# Nanobody mutations against a CHAP domain protein

The target is a CHAP domain-containing protein from Denitrobaculum tricleocarpae, possibly just one domain of it. The site combines several strands with neighboring loops and the N-terminus.

Target: MKPAIHTGKRSLQCVPYAREVSSIGIRGDAWTWWRSAKGRYARGHTPEVGAVLVLSKTKRLRYGHLAVVAEVLNDREVLVHQANWLNRGRIHRYTPVVDVSPNNDWSSVRVWYTPGQKYGKRAYKVSGFIYPDTLEAKR

Starting nanobody: QVQLQESGGGLVQAGGSLRLSCAASGSLDDIVIMGWYRQAPGKQRELVAVITDDGTDYADSVKGRFTISRDNAKNTVYLQMDSLRPEDTAVYYCNAIRASFEGGEYWGQGTQVTVSS

Co-folded model of the target and the binder:
């Protein structure tokens, strides 16, 4: 699927968008989702379709970021759906994300810059993945 | 769009050294990660070493003996292999990931390393 930025009049932040397109009903700033998921949703460090990728809070990414895994391409590459990546609340579908961690542990990623059709130069720290199945419902 | 050419494999006595090279050609903008994997007879391919802009890492079995490095001017990645052991015998493959929305993973053809006891 090709990466696309939707230019409609609707403006969304990453958190409301992630909640809208996933089965995960957490609220609060993006970076807090990792801790807030503990005991409610399974968490891990391997991408799965429907999982929420949580980018950590840093000076460069003040509130963290959320994206929903749409496809897994291989051990290091996924496509995600997200909103407000580096711009004005626009929706970005099928955005490539690559694991650039040396150990392939998904601790550090680069995110596709769709206008330039290449990965952005900055690596972003990852908290992990929140899986859509609740721990109460796993049985 | 990316071609990877390994060289430097061969036969070496245990305790010896080899240096593998992987020259990249083609569309080289946005290669984000390069590495070395190996596959011994009857075994699964395994990561040996990887290099990114953010650092390097190694399989536990080769730490302290192998060193990955990169020459960006030559678009070449090296694997210096010291203190070689018979269990390092394998085909060694260069790997790269380039920016792509359909998967940008590329592999070389491999180079044989044989370590005699």
């Amino acid at each position: 699927m090709k990466p696309a930025i939707h230019t409609g009049k609707r403006s969304l932040q990453c958190v409301p968008y992630a909640r809208e397109v996933s089965s995960i009903g957490i609220r609060g700033d993006a970076w807090t989702w990792w801790r807030s998921a503990k005991g409610r949703y399974a968490r891990g460090h391997t991408p799965e379709v429907g999982a929420v990728l949580v980018l950590s809070k840093t000076k460069r990414l003040r509130y963290g970021h959320l994206a929903v895994v749409a496809e897994v391409l291989n051990d290091r590459e996924v496509l995600v759906h997200q909103a407000n990546w580096l711009n004005r609340g626009r929706i970005h579908r099928y955005t490539p994300v690559v694991d650039v961690s040396p150990n392939n542990d998904w601790s550090s990623v680069r995110v596709w810059y769709t206008p330039g059709q290449k990965y952005g130069k900055r690596a972003y720290k990852v908290s992990g993945f929140i899986y859509p199945d609740t721990l109460e419902a796993k049985r | 769009q990316v071609q990877l050419q390994e060289s430097g494999g061969g036969l070496v006595q245990a305790g010896g050294s080899l240096r593998l090279s992987c020259a990249a050609s083609g569309s080289l903008d946005d290669i984000v990660i390069m590495g070395w994997y190996r596959q011994a007879p009857g075994k699964q391919r395994e990561l040996v070493a990887v290099i990114t802009d953010d650092g390097t890492d190694y399989a536990d079995s080769v730490k302290g003996r192998f060193t990955i490095s990169r020459d960006n001017a030559k678009n070449t990645v090296y694997l210096q292999m010291d203190s070689l052991r018979p269990e390092d015998t394998a085909v060694y493959y260069c790997n790269a990931i380039r920016a792509s929305f359909e998967g940008g993973e590329y592999w070389g053809q491999g180079t044989q390393v044989t370590v005699s006891s």

Numbering runs sequentially along each chain, without an antibody scheme. All structures here are predictions, and each outcome comes from comparing modelled interfaces, not from measurement. Every design mutates the reference, the best nanobody so far, beginning with the starting sequence.

## Design 1: Val32Phe and Phe101Trp

Val32 in CDR1 packs against target Val98, Arg110 and Tyr119, while Phe101 in CDR3 rests on target Lys2 and Pro3. With both enlarged, the modelled interface deteriorates sharply. No reliable pose emerges, so neither mutation can be singled out.

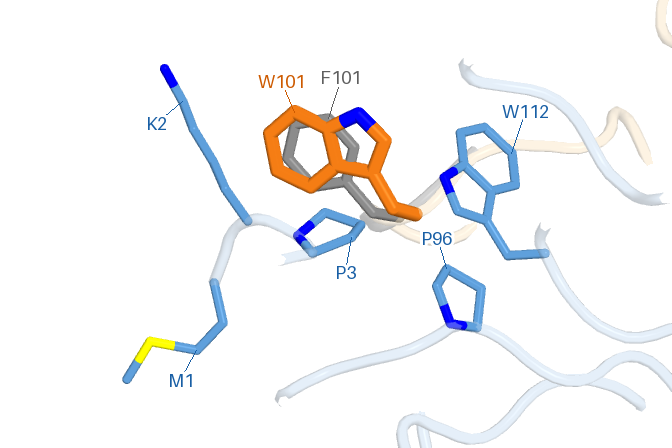
Phe101Trp near target Met1, Lys2, Pro3, Pro96 and Trp112, with the old side chain gray, the new one orange and target residues blue. Throughout, dashed lines are the polar contacts of just the one model drawn; only those that persist from model to model count as bonds in the text.

## Design 2: Arg98Ser, Phe101Tyr and Gly103Phe

In CDR3, Arg98 and Gly103 only graze the target around Glu77, and Phe101 meets target Lys2 and Pro3. Predicted affinity is much lower. The binding position becomes uncertain, leaving no contacts to explain the loss.

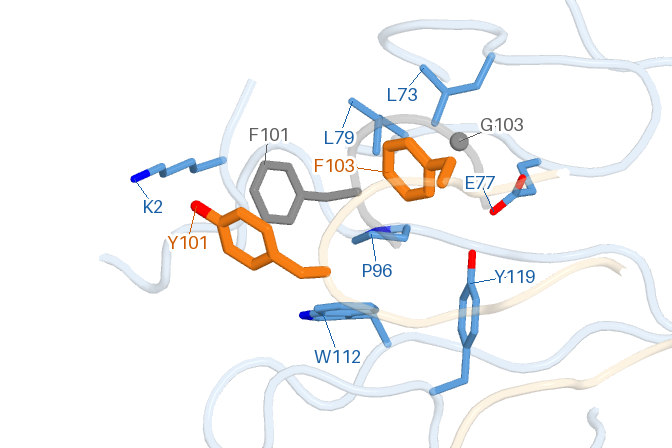
Phe101Tyr and Gly103Phe overlaid on the reference pose, near target Lys2, Leu73, Glu77 and Trp112.

## Design 3: Asp30Trp, Thr52Leu and Thr56Tyr

Asp30 in CDR1 lies against target Lys118; in CDR2, Thr52 and Thr56 brush target Val100 and Pro102, respectively. The modelled interface deteriorates greatly, with no dependable pose. The bulkier side chains may not fit together.

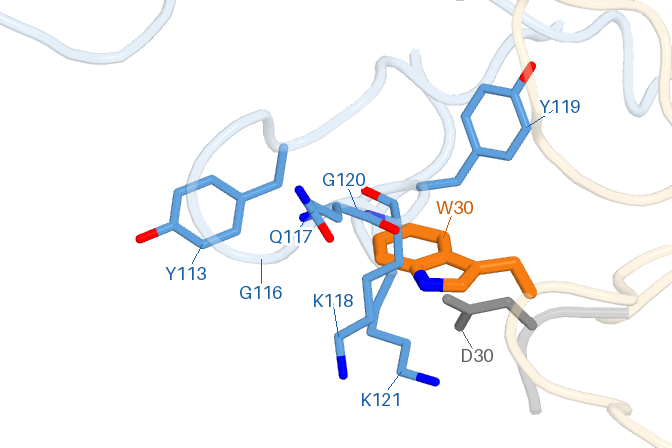
Asp30Trp overlaid on the reference pose, near target Gln117, Lys118 and Tyr119.

## Design 4: Phe101Gln

This mutation replaces the ring touching target Lys2 and Pro3 with a polar amide. Predicted affinity falls, and the pose is uncertain. The position probably benefits from a broad nonpolar surface.

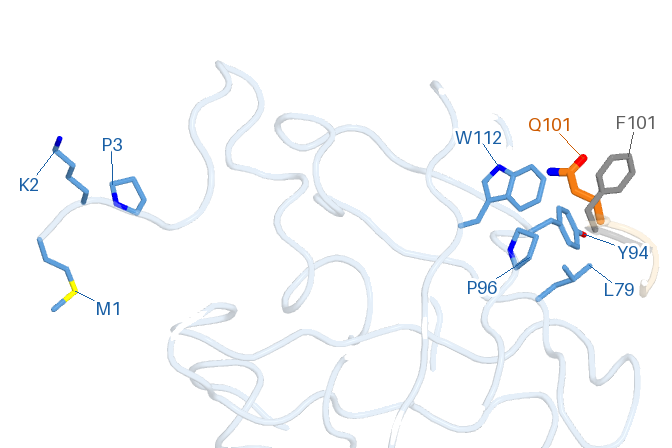
Phe101Gln near target Met1, Lys2, Pro3 and Trp112.

## Design 5: Asp57Tyr and Phe101Trp

Asp57 in CDR2 contacts target Pro102 and Asn103, hydrogen bonding to the latter, and Phe101 still sits on target Lys2 and Pro3. The modelled interface improves, making this the reference.

Tyr57 keeps the packing without the hydrogen bond, while Trp101 also reaches target Met1 and Trp112. Broader aromatic contact plausibly outweighs the loss of that bond and of the salt bridge from binder Asp53 to target Arg110, though the two mutations' contributions cannot be separated.

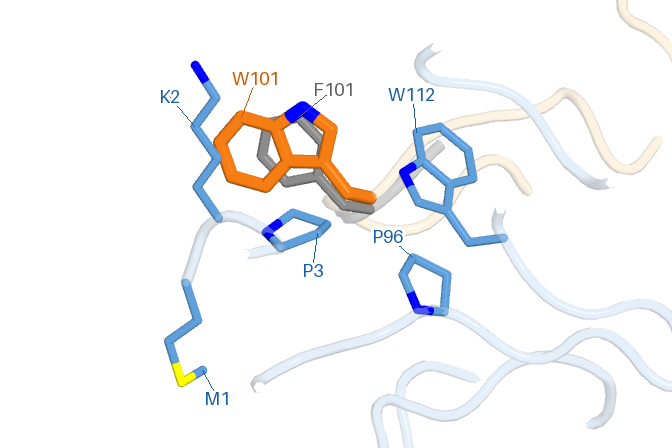
Phe101Trp with target Met1, Lys2, Pro3, Pro96 and Trp112.

## Design 6: Val32Phe and Ser100Asn

Val32 now packs only on target Tyr119, and Ser100 in CDR3 skims target Glu77, Trp112 and Tyr119. For this pair, predicted affinity is lower.

Phe32 adds target Val98, Val100 and Arg110, and the backbones of Asn100 and Trp101 hydrogen bond to target Glu77. However, binder Ile97 and Gly104 lose their hold on that glutamate, and binder Glu105 leaves target Asn74. The CDR3 losses may outweigh the gains.

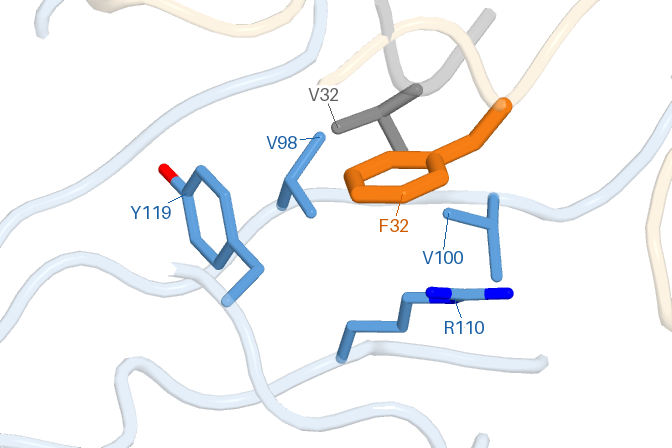
Val32Phe with target Val98, Val100, Arg110 and Tyr119.

## Design 7: Arg98Gly

Arg98 has only marginal contact with target Glu77. Without its side chain, the modelled interface deteriorates. Gly98 is similarly peripheral, so contacts do not explain this; glycine may make CDR3 too flexible.

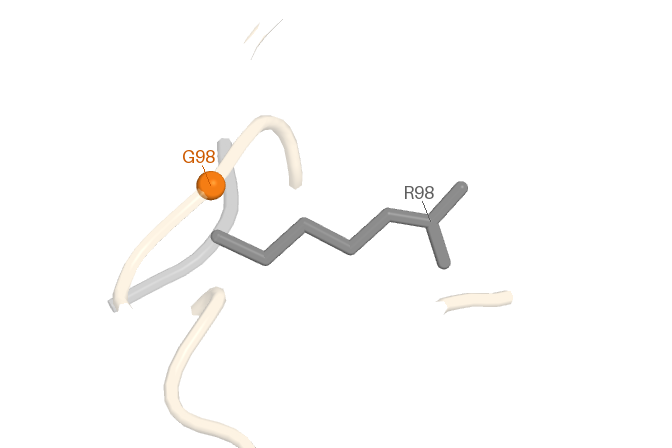
Arg98Gly, with no target residue close enough to draw.

## Design 8: Val32Phe

Here the valine against target Tyr119 is the only residue changed. Predicted affinity drops steeply, and no trustworthy pose remains. This reference apparently accommodates the larger ring poorly.

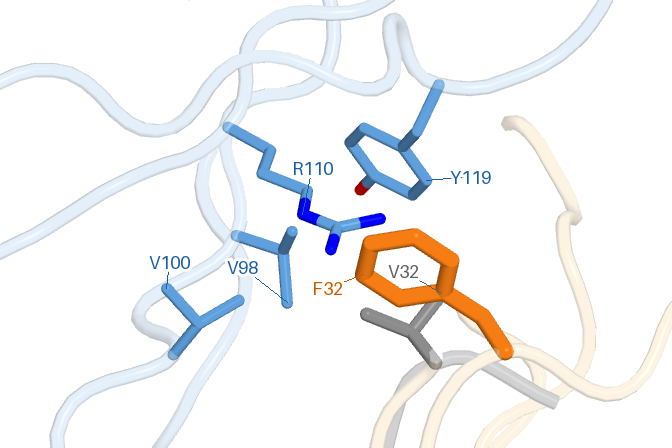
Val32Phe near target Val98, Val100, Arg110 and Tyr119.

## Design 9: Val32Phe, Asp54Glu and Ile97Arg

Val32 contacts target Tyr119, Asp54 in CDR2 just reaches target Ala123, and Ile97 in CDR3 packs against target Arg76 and Glu77. Predicted affinity is higher, and all three mutations enter the reference.

Phe32 spans target Val98, Val100, Arg110 and Tyr119. The longer Glu54 packs on target Val100, Ser108 and Ala123, hydrogen bonding to the serine. Arg97 forms a salt bridge with target Asp75, despite lying against the like-charged Arg76. Binder Thr52 gains a hydrogen bond to the target Val100 backbone, and binder Asp53 regains its salt bridge, although binder Gly104 and Glu105 lose contacts.

Since Phe32 alone was harmful, it seems to depend on one or both accompanying mutations.

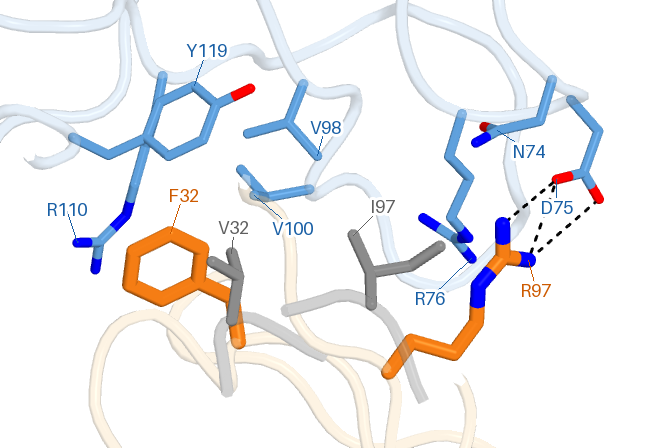
Val32Phe and Ile97Arg with target Asp75, Arg76, Val98, Val100, Arg110 and Tyr119.

## Design 10: Glu54Leu and Ser100Asn

Glu54 holds the hydrogen bond to target Ser108, while Ser100 remains at the fringe of target Glu77, Trp112 and Tyr119. The modelled interface deteriorates markedly.

Leu54 packs on target Val100 and Pro102 but cannot supply that bond, and Asn100 makes little contact. Binder Phe32 slips off target Arg110 and Tyr119, and binder Ile33 off target Arg76. Losing a polar anchor may let the nanobody shift.

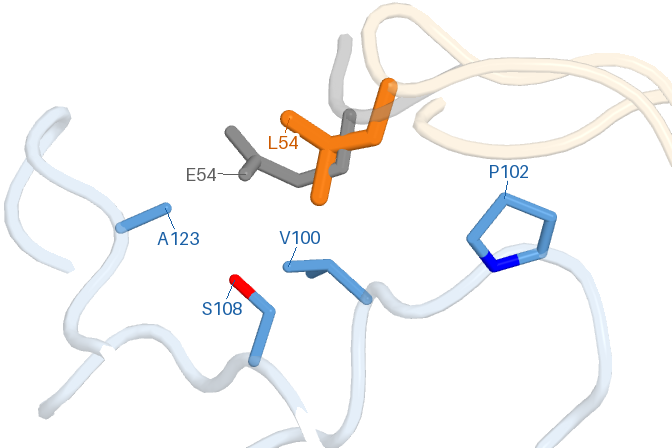
Glu54Leu near target Val100, Pro102, Ser108 and Ala123.

## Design 11: Ser100Asn

The serine grazing target Glu77, Trp112 and Tyr119 now changes by itself. The modelled interface improves, and Asn100 joins the reference.

The backbones of Asn100 and Trp101 both hydrogen bond to target Glu77, suggesting that asparagine helps by shaping the loop in this setting. The result also points to Leu54 as the likelier problem in design 10.

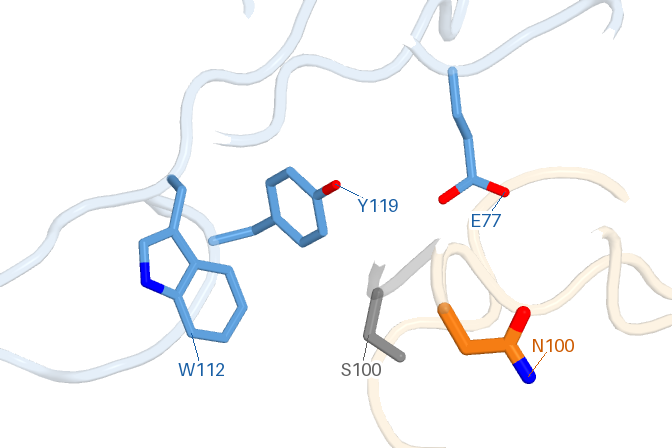
Ser100Asn with target Glu77, Trp112 and Tyr119.

## Design 12: Gly55Ala and Glu102Met

Gly55 in CDR2 lightly touches target Pro102, as Glu102 in CDR3 does target Asn74 and Glu77. Predicted affinity is far lower.

Ala55 packs on the proline and Met102 stays peripheral, but binder Phe32 loses target Arg110 and Tyr119, and binder Ile33 loses target Arg76. A small local gain seems to come with displacement of CDR1.

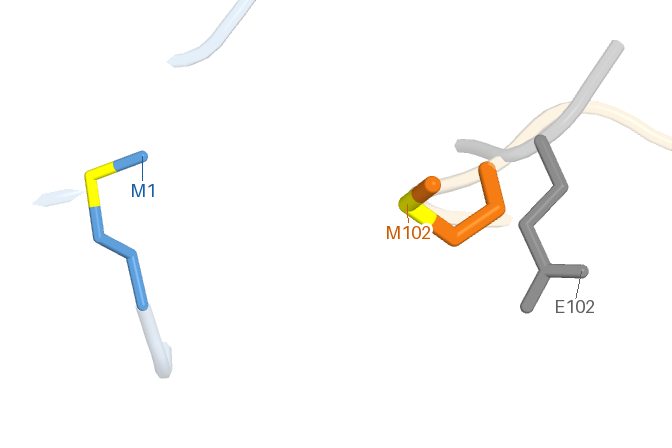
Glu102Met near target Met1.

## Design 13: Thr52Phe

Thr52 packs on target Val100 and hydrogen bonds to its backbone. With phenylalanine, the modelled interface deteriorates severely and no pose is convincing. The ring lacks a hydroxyl and is probably too large.

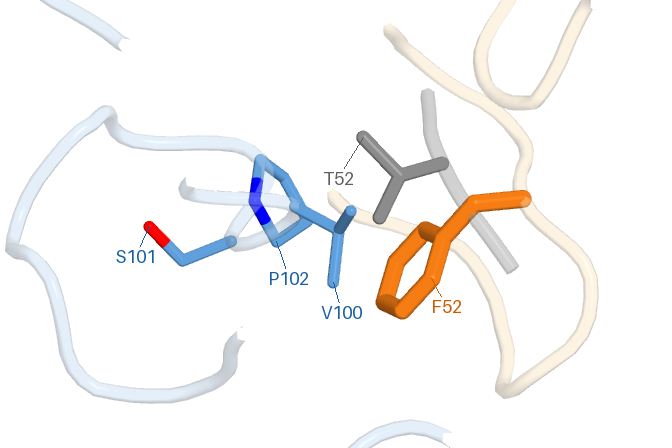
Thr52Phe near target Val100, Ser101 and Pro102.

## Design 14: Gly55Ala

The glycine beside target Pro102 gains a methyl group, with nothing else changed. Predicted affinity is much lower, and the placement is unreliable. This mutation could therefore account for design 12, perhaps because CDR2 needs glycine's small size or backbone freedom.

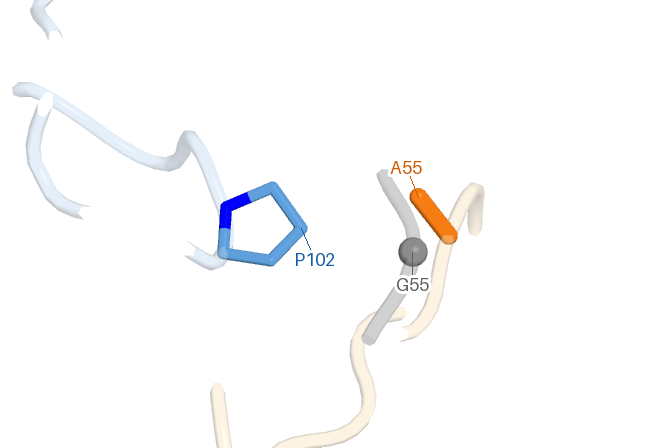
Gly55Ala near target Pro102.

## Design 15: Phe32Glu

Phe32 covers target Val98, Val100, Arg110 and Tyr119. Glutamate makes the modelled interface deteriorate sharply, leaving no credible pose. Although it could in principle pair with the arginine, its charge likely suits this largely nonpolar patch poorly.

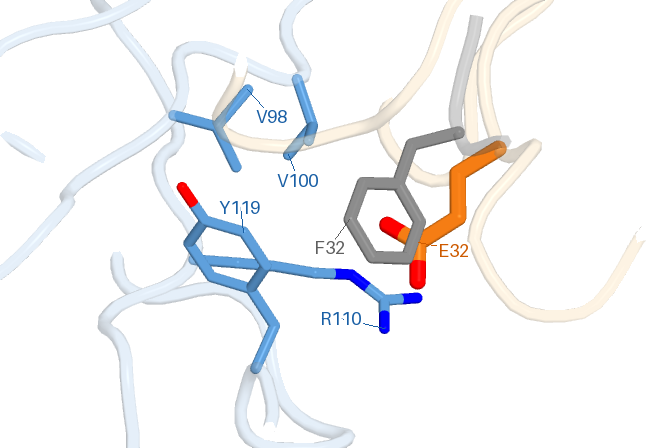
Phe32Glu overlaid on the reference pose, near target Val98, Val100, Arg110 and Tyr119.

## The resulting nanobody

Design 11 is the best overall, carrying Val32Phe, Asp54Glu, Asp57Tyr, Ile97Arg, Ser100Asn and Phe101Trp. Its predicted affinity is far higher than at the start, and its interface is confidently modelled.

Final nanobody: QVQLQESGGGLVQAGGSLRLSCAASGSLDDIFIMGWYRQAPGKQRELVAVITDEGTYYADSVKGRFTISRDNAKNTVYLQMDSLRPEDTAVYYCNARRANWEGGEYWGQGTQVTVSS

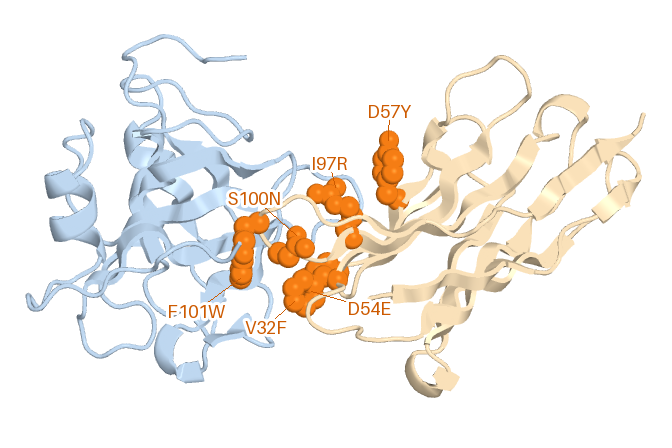
The final complex, with the target pale blue, the binder pale orange and side chains that differ from the start as orange spheres.

## What this target wants from a binder

The predictions favor aromatic side chains at three binder positions: Trp101 against target Met1, Pro3, Pro96 and Trp112; Tyr57 against target Pro102 and Asn103; and Phe32 over target Val98, Val100, Arg110 and Tyr119, the last only when accompanied by Glu54 and Arg97.

They also favor polar anchors around that packing. Binder Thr52 bonds to the target Val100 backbone, Asp53 pairs with target Arg110, Glu54 reaches target Ser108, and Arg97 engages target Asn74 and Asp75. With Asn100, the CDR3 backbone bonds to target Glu77.

They disfavor glutamate at binder position 32, a bulky ring at 52, glutamine at 101 and probably leucine at 54. Binder Gly55 and Arg98 are best retained, even though they make little contact with the target.